# Design review: a nanobody against a Proteus mirabilis filamentous hemagglutinin domain protein

The starting design was a 115-residue nanobody (VHH), modelled against a filamentous hemagglutinin N-terminal domain-containing protein from Proteus mirabilis.

Target sequence: NETNHNQAEILIAPKNTKGISYNKYDAFQVNDAGVILNNKKVGAELIINEVVDGATSFLTGNIAVVGNAAHVVIANPNGIECHNCSFSNTLQETLVTGKPIIDNEELIGYRLEKAIAPTNKGYGDGKSIDHIGKIVFSNKNDRSSSHSFNKLNIISNNIKLENSFISSKG

Starting binder: EVQLVESGGGLVQTGDSLRLSCAASGSTASEGIMAWFRQAPGKQRELVARVTAGGTPNYADFAKVRFTISRDTAKQTVYLQMSSLRPEDTAVYYCAVLLTTRKYWGQGTQVTVSS

Here is the predicted structure of the unmutated complex.
Amino acid sequence: NETNHNQAEILIAPKNTKGISYNKYDAFQVNDAGVILNNKKVGAELIINEVVDGATSFLTGNIAVVGNAAHVVIANPNGIECHNCSFSNTLQETLVTGKPIIDNEELIGYRLEKAIAPTNKGYGDGKSIDHIGKIVFSNKNDRSSSHSFNKLNIISNNIKLENSFISSKG
Amino acid sequence: EVQLVESGGGLVQTGDSLRLSCAASGSTASEGIMAWFRQAPGKQRELVARVTAGGTPNYADFAKVRFTISRDTAKQTVYLQMSSLRPEDTAVYYCAVLLTTRKYWGQGTQVTVSS
């Protein structure tokens, strides 16, 4: 019996002068109830979600931007698994096993990064390990369902599709 | 605010079975993914298995056949049943709760498999 979990809501950081809300987390997880990126007051054009500690992101529900639509970046050197995940009210979506590169408050690109060893309670230094995480798309229970994106960018040395199909509503 | 206590580790022989338990306390643990990771000497901590709040399990390739993760929501406890243990399974096994933007780890429990 799957219970209805409370949909998590993230109050994103204030945007910089170029419209970027840059958020750093020690994990980024989306359960089947989904998550809200609350952009109502911030009005960001680009919402960056960077995972800075060693945990693969497991995305199993909808990632919704509330307020102004935005480009959503999920950056996690340890990998990202989209398991029937979807996005709502996004201008485009970027999944990257690496770090966003900001210069003069603008996103100028991405650097693929090696995975980070997980730490307890943030005491460790998050030491890099000689491994690059992967981006995986998969479906629950062999159902052939599409993952829903507007304009998807996938930036990784290791991309895997497991019983899944990616579609875009461009 | 989430505390995790692992138990059930120990010294066993090749081919034995072992059941690890992890009890979570704290109000938000039921909303998260519960997982087992392991870290062998000189190696990086790696995912063994995870289970969603809704009970859906997932396994690393090396664990798919020999290990079973399960979750008792009423007790806020996750289990790892390990079968056909091998010396390469020797590691500290860590329980974790992965919430939306935070993670919590237990102290770890040692599993040693002798030949």
């Amino acid at each position: 019996n799957e219970t209805n979990h409370n949909q998590a809501e993230i109050l994103i950081a204030p945007k910089n002068t170029k419209g970027i809300s840059y958020n750093k987390y020690d994990a980024f997880q989306v359960n089947d109830a989904g998550v809200i990126l609350n952009n109502k007051k911030v009005g960001a054009e680009l919402i960056i979600n960077e995972v800075v500690d060693g945990a693969t992101s497991f995305l199993t529900g909808n990632i919704a931007v509330v307020g102004n639509a935005a480009h959503v970046v999920i950056a996690n050197p340890n990998g990202i698994e989209c398991h029937n995940c979807s996005f709502s009210n996004t201008l485009q979506e970027t999944l990257v096993t690496g770090k966003p590169i900001i210069d003069n408050e603008e996103l100028i690109g991405y650097r693929l990064e090696k995975a980070i060893a997980p730490t307890n309670k943030g005491y460790g230094d998050g030491k890099s390990i000689d491994h690059i995480g992967k981006i995986v798309f998969s479906n629950k229970n062999d159902r052939s369902s599409s993952h829903s994106f507007n304009k998807l960018n996938i930036i990784s040395n290791n991309i895997k599709l497991e019983n899944s199909f990616i579609s875009s509503k461009g | 605010e989430v505390q995790l206590v692992e138990s059930g580790g120990g010294l066993v022989q090749t081919g034995d079975s072992l059941r690890l338990s992890c009890a979570a306390s704290g109000s938000t643990a039921s909303e998260g993914i519960m997982a087992w990771f392991r870290q062998a000497p000189g190696k990086q901590r790696e995912l063994v298995a995870r289970v969603t709040a809704g009970g859906t399990p997932n396994y690393a390739d090396f664990a798919k056949v020999r290990f079973t993760i399960s979750r008792d929501t009423a007790k806020q406890t996750v289990y790892l049943q390990m079968s056909s243990l091998r010396p390469e399974d020797t590691a500290v096994y860590y329980c974790a709760v992965l919430l939306t933007t935070r993670k919590y780890w237990g102290q770890g429990t040692q599993v040693t498999v002798s030949s």

Numbering runs sequentially along each chain and follows no antibody scheme. All structures and binding effects here are model predictions, and none was measured.

The binder's CDR3 lay against target Ala8, Ile10, Tyr25 and Gln29, and its Lys103 formed a salt bridge with target Asp53. Binder Ile33, Arg50 and Leu98 gathered around target Phe58, with Arg50 also pairing with target Glu81. In the framework, Arg45 and Trp105 met the target loop from Pro118 to Asn120.

Each round made one edit to the parent, meaning the best design up to that point.

## 1. Position 98 in CDR3

The first edit put phenylalanine in place of Leu98, which packed against target Gln29 and Phe58. The predicted effect was neutral, and the parent was kept.

The ring stayed on Gln29 but exchanged Phe58 for target Ala55. The pose shifted, bringing binder Phe37 onto target Pro118 and binder Thr52 onto Phe58, while binder Thr56 left target Lys140. These gains and losses may have cancelled out.

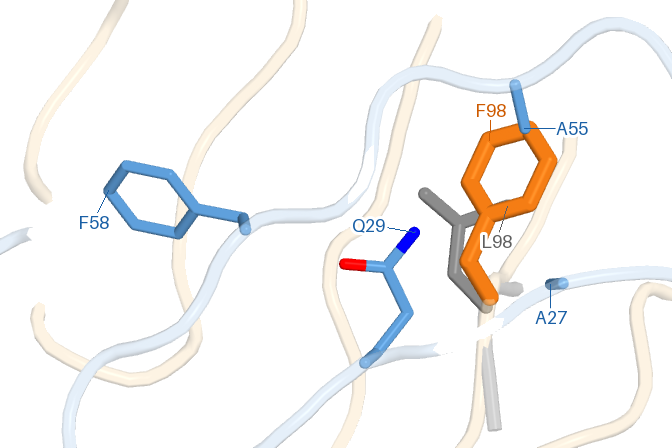
Phenylalanine in place of binder Leu98, with the old side chain gray, the new one orange, and target Ala27, Gln29, Ala55 and Phe58 blue. Here and below, any dashes link polar atoms that lie close in one sampled model; the description keeps to bonds found in a majority of the models.

## 2. Position 99 in CDR3

Binder Leu99 only grazed target Ala27 and Gln29. With tryptophan in its place, the design ranked lower and was dropped.

The variant could not be placed reliably on the target, leaving no contacts to interpret. The bulky indole may have disturbed the shape of CDR3.

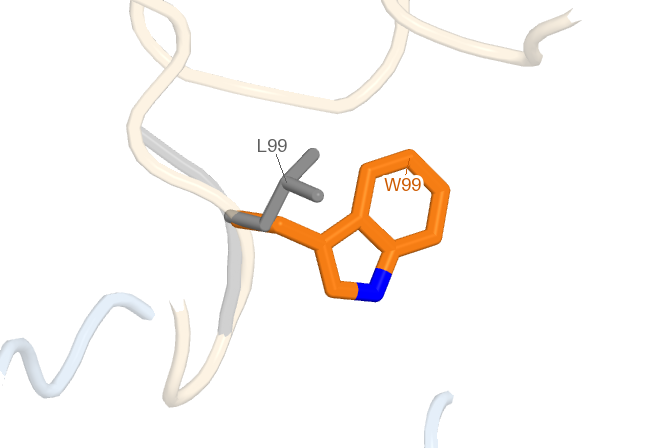
Tryptophan in place of binder Leu99, with no target residue near enough to draw.

## 3. Position 57 in CDR2

Threonine went in place of Pro57, which had no lasting contact with the target. The edit was computed to be favorable, and this design became the parent.

Thr57 made no lasting contact either, but binder Thr56 and the backbone of binder Gly54 gained hydrogen bonds to target Asp32. Removing proline's backbone constraint probably let CDR2 settle around that carboxylate.

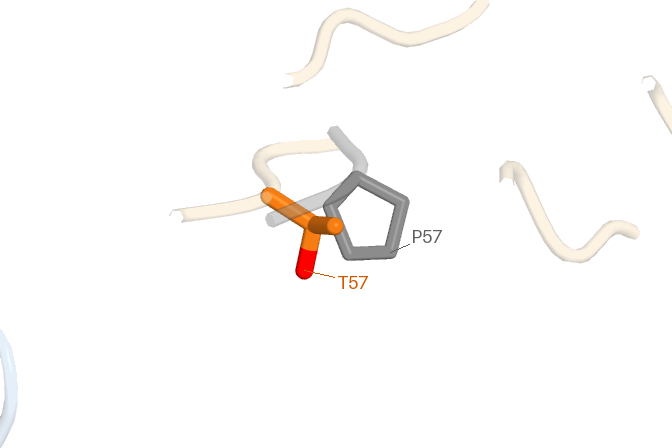
Threonine in place of binder Pro57, with no target residue within drawing range.

## 4. Position 100 in CDR3

This round tried leucine in place of Thr100, which rested on target Ala8 and Ile10 and shared a backbone hydrogen bond with target Gln29. The edit was predicted to destabilize the complex and was not kept.

Leucine preserved those contacts and reached target Val35, but the pose moved. Among other changes, binder Thr52 lost its hydrogen bond to target Asp32, and binder Leu47 left target Phe58. The longer side chain may have gained local packing at the expense of the wider fit.

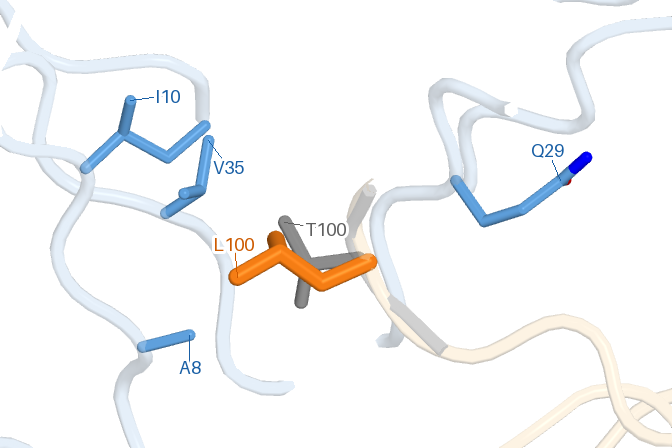
Leucine in place of binder Thr100, shown with target Ala8, Ile10, Gln29 and Val35.

## 5. Position 103 in CDR3

Binder Lys103 lay against target Asp53 and Ala55, forming a salt bridge with the aspartate. Arginine in its place had a negative predicted effect, so the parent stood.

Arginine retained the bridge and added a backbone hydrogen bond to target Asp26, but lost Ala55. Binder Thr52 also came away from target Asp32 and Thr60. Accommodating the larger charged group may have cost contacts in CDR2.

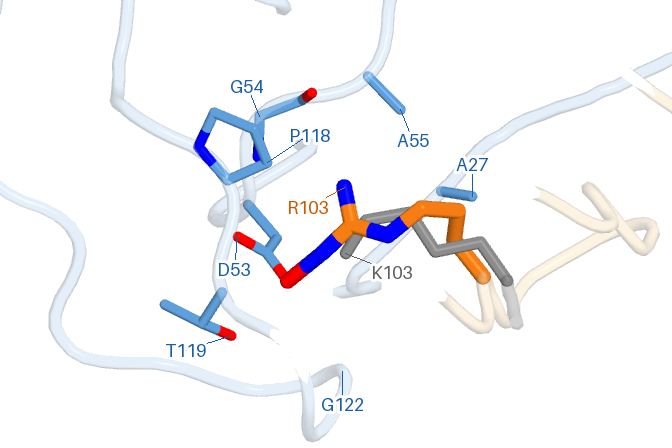
Arginine in place of binder Lys103, among target residues including Ala27, Asp53, Ala55 and Thr119.

## 6. Position 32 in CDR1

Leucine was tested in place of binder Gly32, which brushed target Asn31. The variant ranked lower and was set aside.

Leucine found no steady partner. Binder Glu31 lost its backbone hydrogen bond to target Asn31, and binder Thr52 left target Asp32. Glycine's small size or backbone freedom may have been what allowed this close approach.

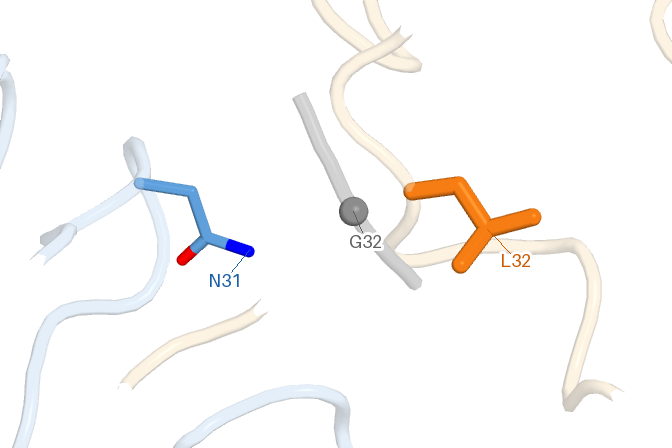
Leucine in place of binder Gly32, beside target Asn31.

## 7. Position 50 in CDR2

The edit was threonine in place of Arg50, which lay on target Phe58 and formed a salt bridge with target Glu81. It was computed to be unfavorable and was discarded.

Threonine still touched Phe58, but the bridge was gone, as was binder Thr56's contact with target Lys140. A short, neutral side chain could not pair with the glutamate, which likely explained the decline.

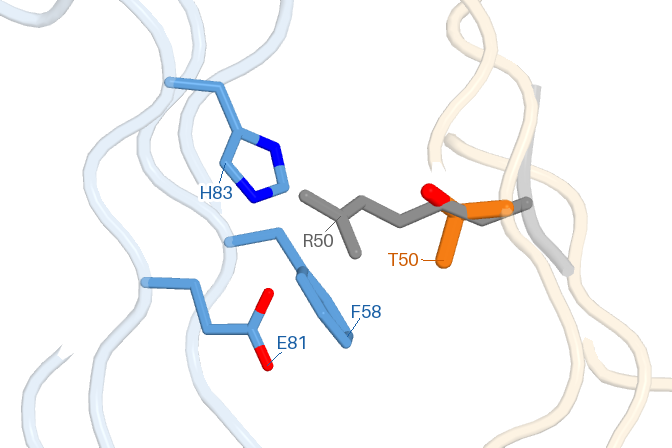
Threonine in place of binder Arg50, with target Phe58, Glu81 and His83.

## 8. Position 54 in CDR2

Binder Gly54 made a backbone hydrogen bond to target Asp32. Threonine in its place was predicted to destabilize the complex, and the parent was retained.

Threonine formed its own hydrogen bond to Asp32, but the backbone bond disappeared, and binder Thr52 lost touch with target Asp32 and Thr60. A branched residue probably distorted the turn that held these groups around the aspartate.

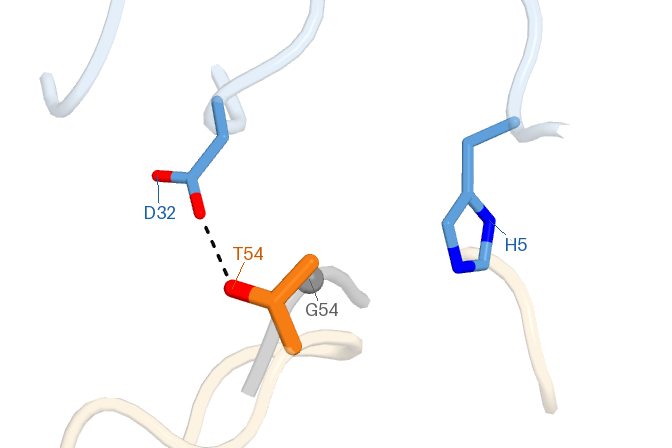
Threonine in place of binder Gly54, near target His5 and Asp32.

## 9. Position 102 in CDR3

Next came phenylalanine in place of Arg102, which made only glancing contact with target Asp26 and Ala27. The predicted effect was strongly negative, and the edit went no further.

The ring merely skimmed Ala27, while binder Gly54 lost its bond to target Asp32 and binder Thr56 left target Lys140. The old contacts were too light to explain so large a drop, though losing a positive charge near Asp26 may have contributed.

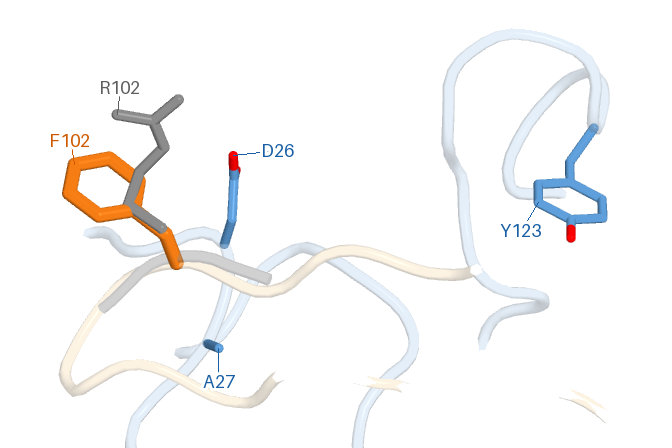
Phenylalanine in place of binder Arg102, with target Asp26, Ala27 and Tyr123.

## 10. Position 100 in CDR3

This round put proline in place of Thr100, the residue on target Ala8 and Ile10 whose backbone bonded to target Gln29. The design ranked higher and became the parent, carrying Thr57 and Pro100.

The contacts were unchanged and so did not explain the gain. Proline has no amide hydrogen, so its bond to Gln29 presumably used the carbonyl. Its compact ring may have steadied CDR3 and suited the nonpolar patch without the displacement seen with leucine.

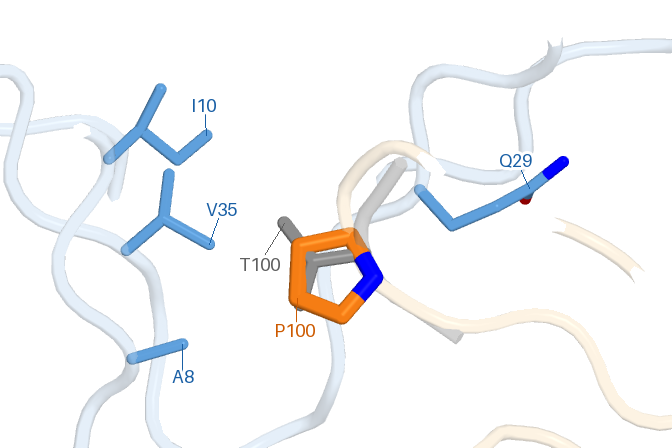
Proline in place of binder Thr100, shown with target Ala8, Ile10, Gln29 and Val35.

## 11. Position 53 in CDR2

Threonine was tried in place of binder Ala53, whose backbone formed a hydrogen bond with target Asn31. The ranking was essentially unchanged, and alanine stayed.

Threonine kept that bond and added side-chain packing and hydrogen bonding to Asn31. Binder Lys103 also gained a salt bridge to target Asp26. Such polar contacts may have done little more than replace interactions with water.

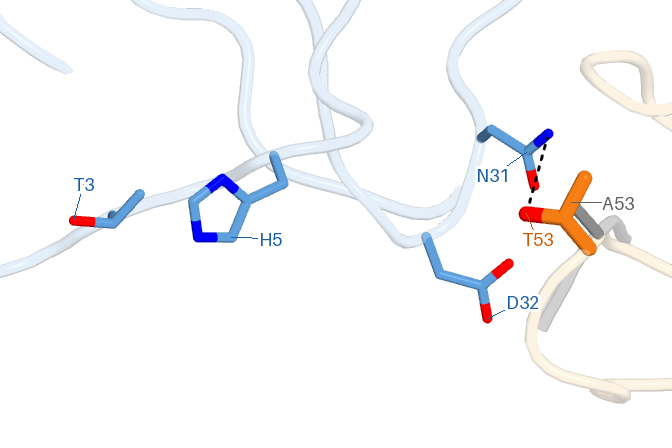
Threonine in place of binder Ala53, with target Thr3, His5, Asn31 and Asp32.

## 12. Position 98 in CDR3

Here tyrosine went in place of Leu98, which still sat against target Gln29 and Phe58. The edit was computed to be strongly unfavorable and was rejected.

Tyrosine touched Gln29 and target Ala55, and binder Trp105 moved from target Pro118 to Asn120. Phenylalanine had also given up Phe58, without penalty, so that loss alone was no explanation. The added hydroxyl may have been hard to accommodate, although the two rings were tested in different parents.

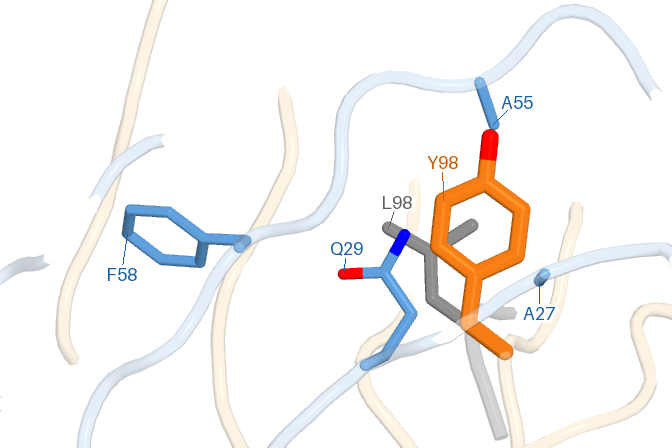
Tyrosine in place of binder Leu98, with target Ala27, Gln29, Ala55 and Phe58.

## 13. Position 32 in CDR1

Binder Gly32 remained in light contact with target Asn31. With arginine in its place, the design ranked far lower, and the parent was kept.

No dependable pose emerged. Since both a nonpolar and a charged replacement had fared worse, the likely problem was bulk or the loss of glycine's flexibility.

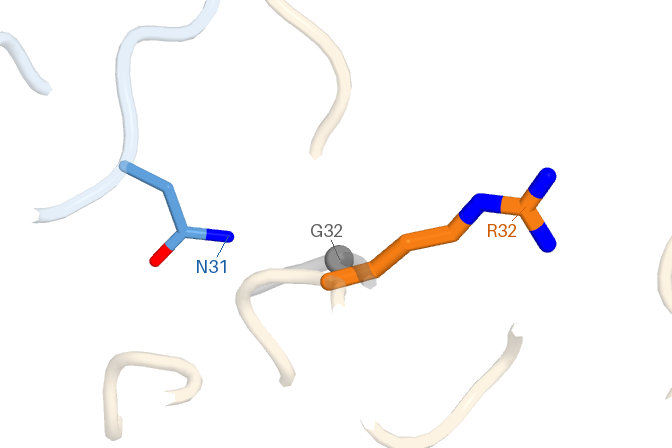
Arginine in place of binder Gly32, laid onto the parent's pose beside target Asn31.

## 14. Position 50 in CDR2

Glutamine was placed at the site of binder Arg50, the partner of target Phe58 and Glu81. This was predicted to destabilize the complex severely, so arginine remained.

Like threonine, glutamine kept Phe58 and lost the salt bridge. Binder Thr52, Ala53 and Thr56 also lost contacts with target Asn31 or Asp32. Neither neutral residue could stand in for arginine, suggesting that its charge and reach helped anchor CDR2.

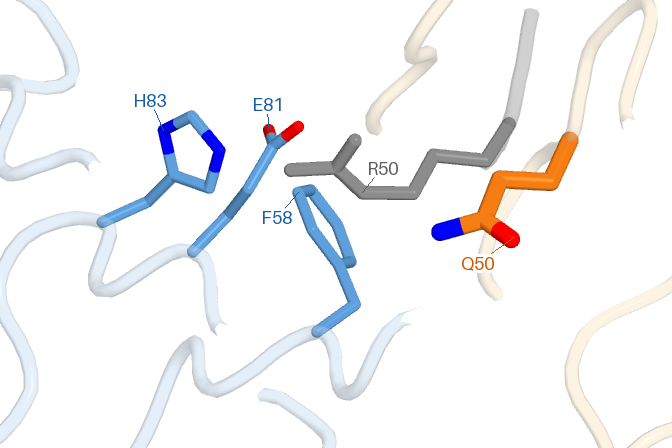
Glutamine in place of binder Arg50, with target Phe58, Glu81 and His83.

## 15. Position 98 in CDR3

The edit was valine in place of Leu98, which contacted target Gln29 and Phe58. Its predicted effect was sharply negative, and it was not carried forward.

The binding pose was too uncertain to read. Valine is shorter and branches next to the backbone, so it may have left a gap that leucine and phenylalanine could fill.

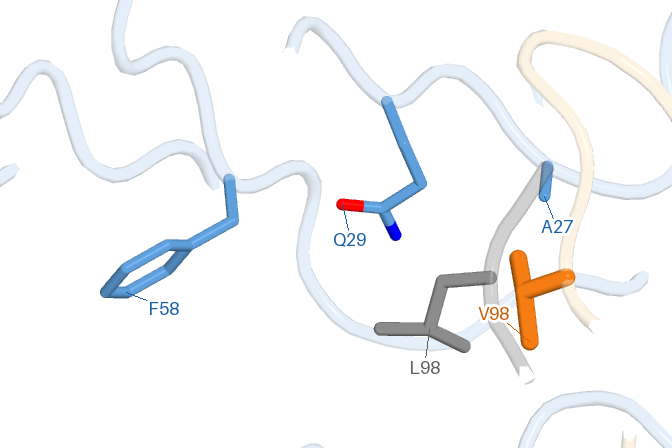
Valine in place of binder Leu98, with target Ala27, Gln29 and Phe58.

## 16. Position 103 in CDR3

Alanine went in place of Lys103, which packed on target Asp53 and Ala55, formed a salt bridge with Asp53 and hydrogen-bonded to the backbone of target Asp26. The edit was predicted to stabilize the complex and was adopted.

Alanine only brushed target Ala27 and Ala55, so new contacts did not account for the gain. Given arginine's poorer showing, a long charged side chain here may have cost more in crowding and lost hydration than its salt bridge returned.

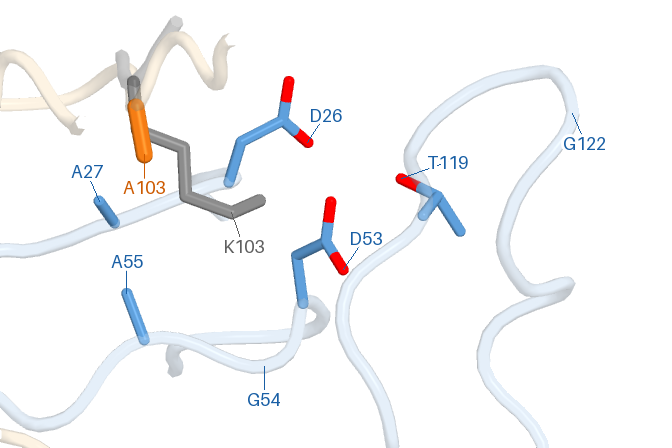
Alanine in place of binder Lys103, among target residues including Asp26, Ala27, Asp53 and Ala55.

## The resulting design

The best design combined threonine in place of Pro57, proline in place of Thr100 and alanine in place of Lys103. It ranked far higher than the start, and its interface was predicted with confidence.

Final binder: EVQLVESGGGLVQTGDSLRLSCAASGSTASEGIMAWFRQAPGKQRELVARVTAGGTTNYADFAKVRFTISRDTAKQTVYLQMSSLRPEDTAVYYCAVLLPTRAYWGQGTQVTVSS

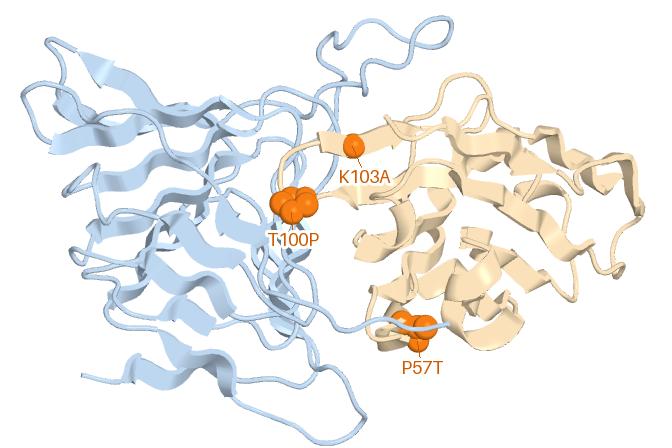
The whole final complex, with the target pale blue, the binder pale orange and side chains that differ from the start as orange spheres.

## What the target wants from a binder

The predictions favored a nonpolar cluster around target Phe58, supplied by binder Phe37, Leu47 and Leu98, with binder Arg50 lying alongside and pairing with target Glu81. Leucine suited position 98 and phenylalanine was tolerated, whereas tyrosine and valine were strongly disfavored. Binder Arg45 and Trp105 covered target Pro118, but were never varied.

At target Asn31 and Asp32, the models favored small residues offering backbone and hydroxyl hydrogen bonds: binder Thr52, Ala53, Gly54 and Thr56, apparently helped by threonine in place of Pro57. Glycine was preferred at binder positions 32 and 54.

In CDR3, they favored compact proline at 100 over target Ala8 and Ile10, with Pro100 and Thr101 making backbone bonds to target Asp26, Ala27 and Gln29. Arginine was preferred at binder position 102, where it ultimately formed a salt bridge with Asp26, and alanine at 103.

The predictions argued against large side chains at binder positions 32, 99, 100 and 103, and against neutral replacements for Arg50 or Arg102. Added contacts were a poor guide by themselves, especially when they came at the cost of CDR2's hold on target Asp32.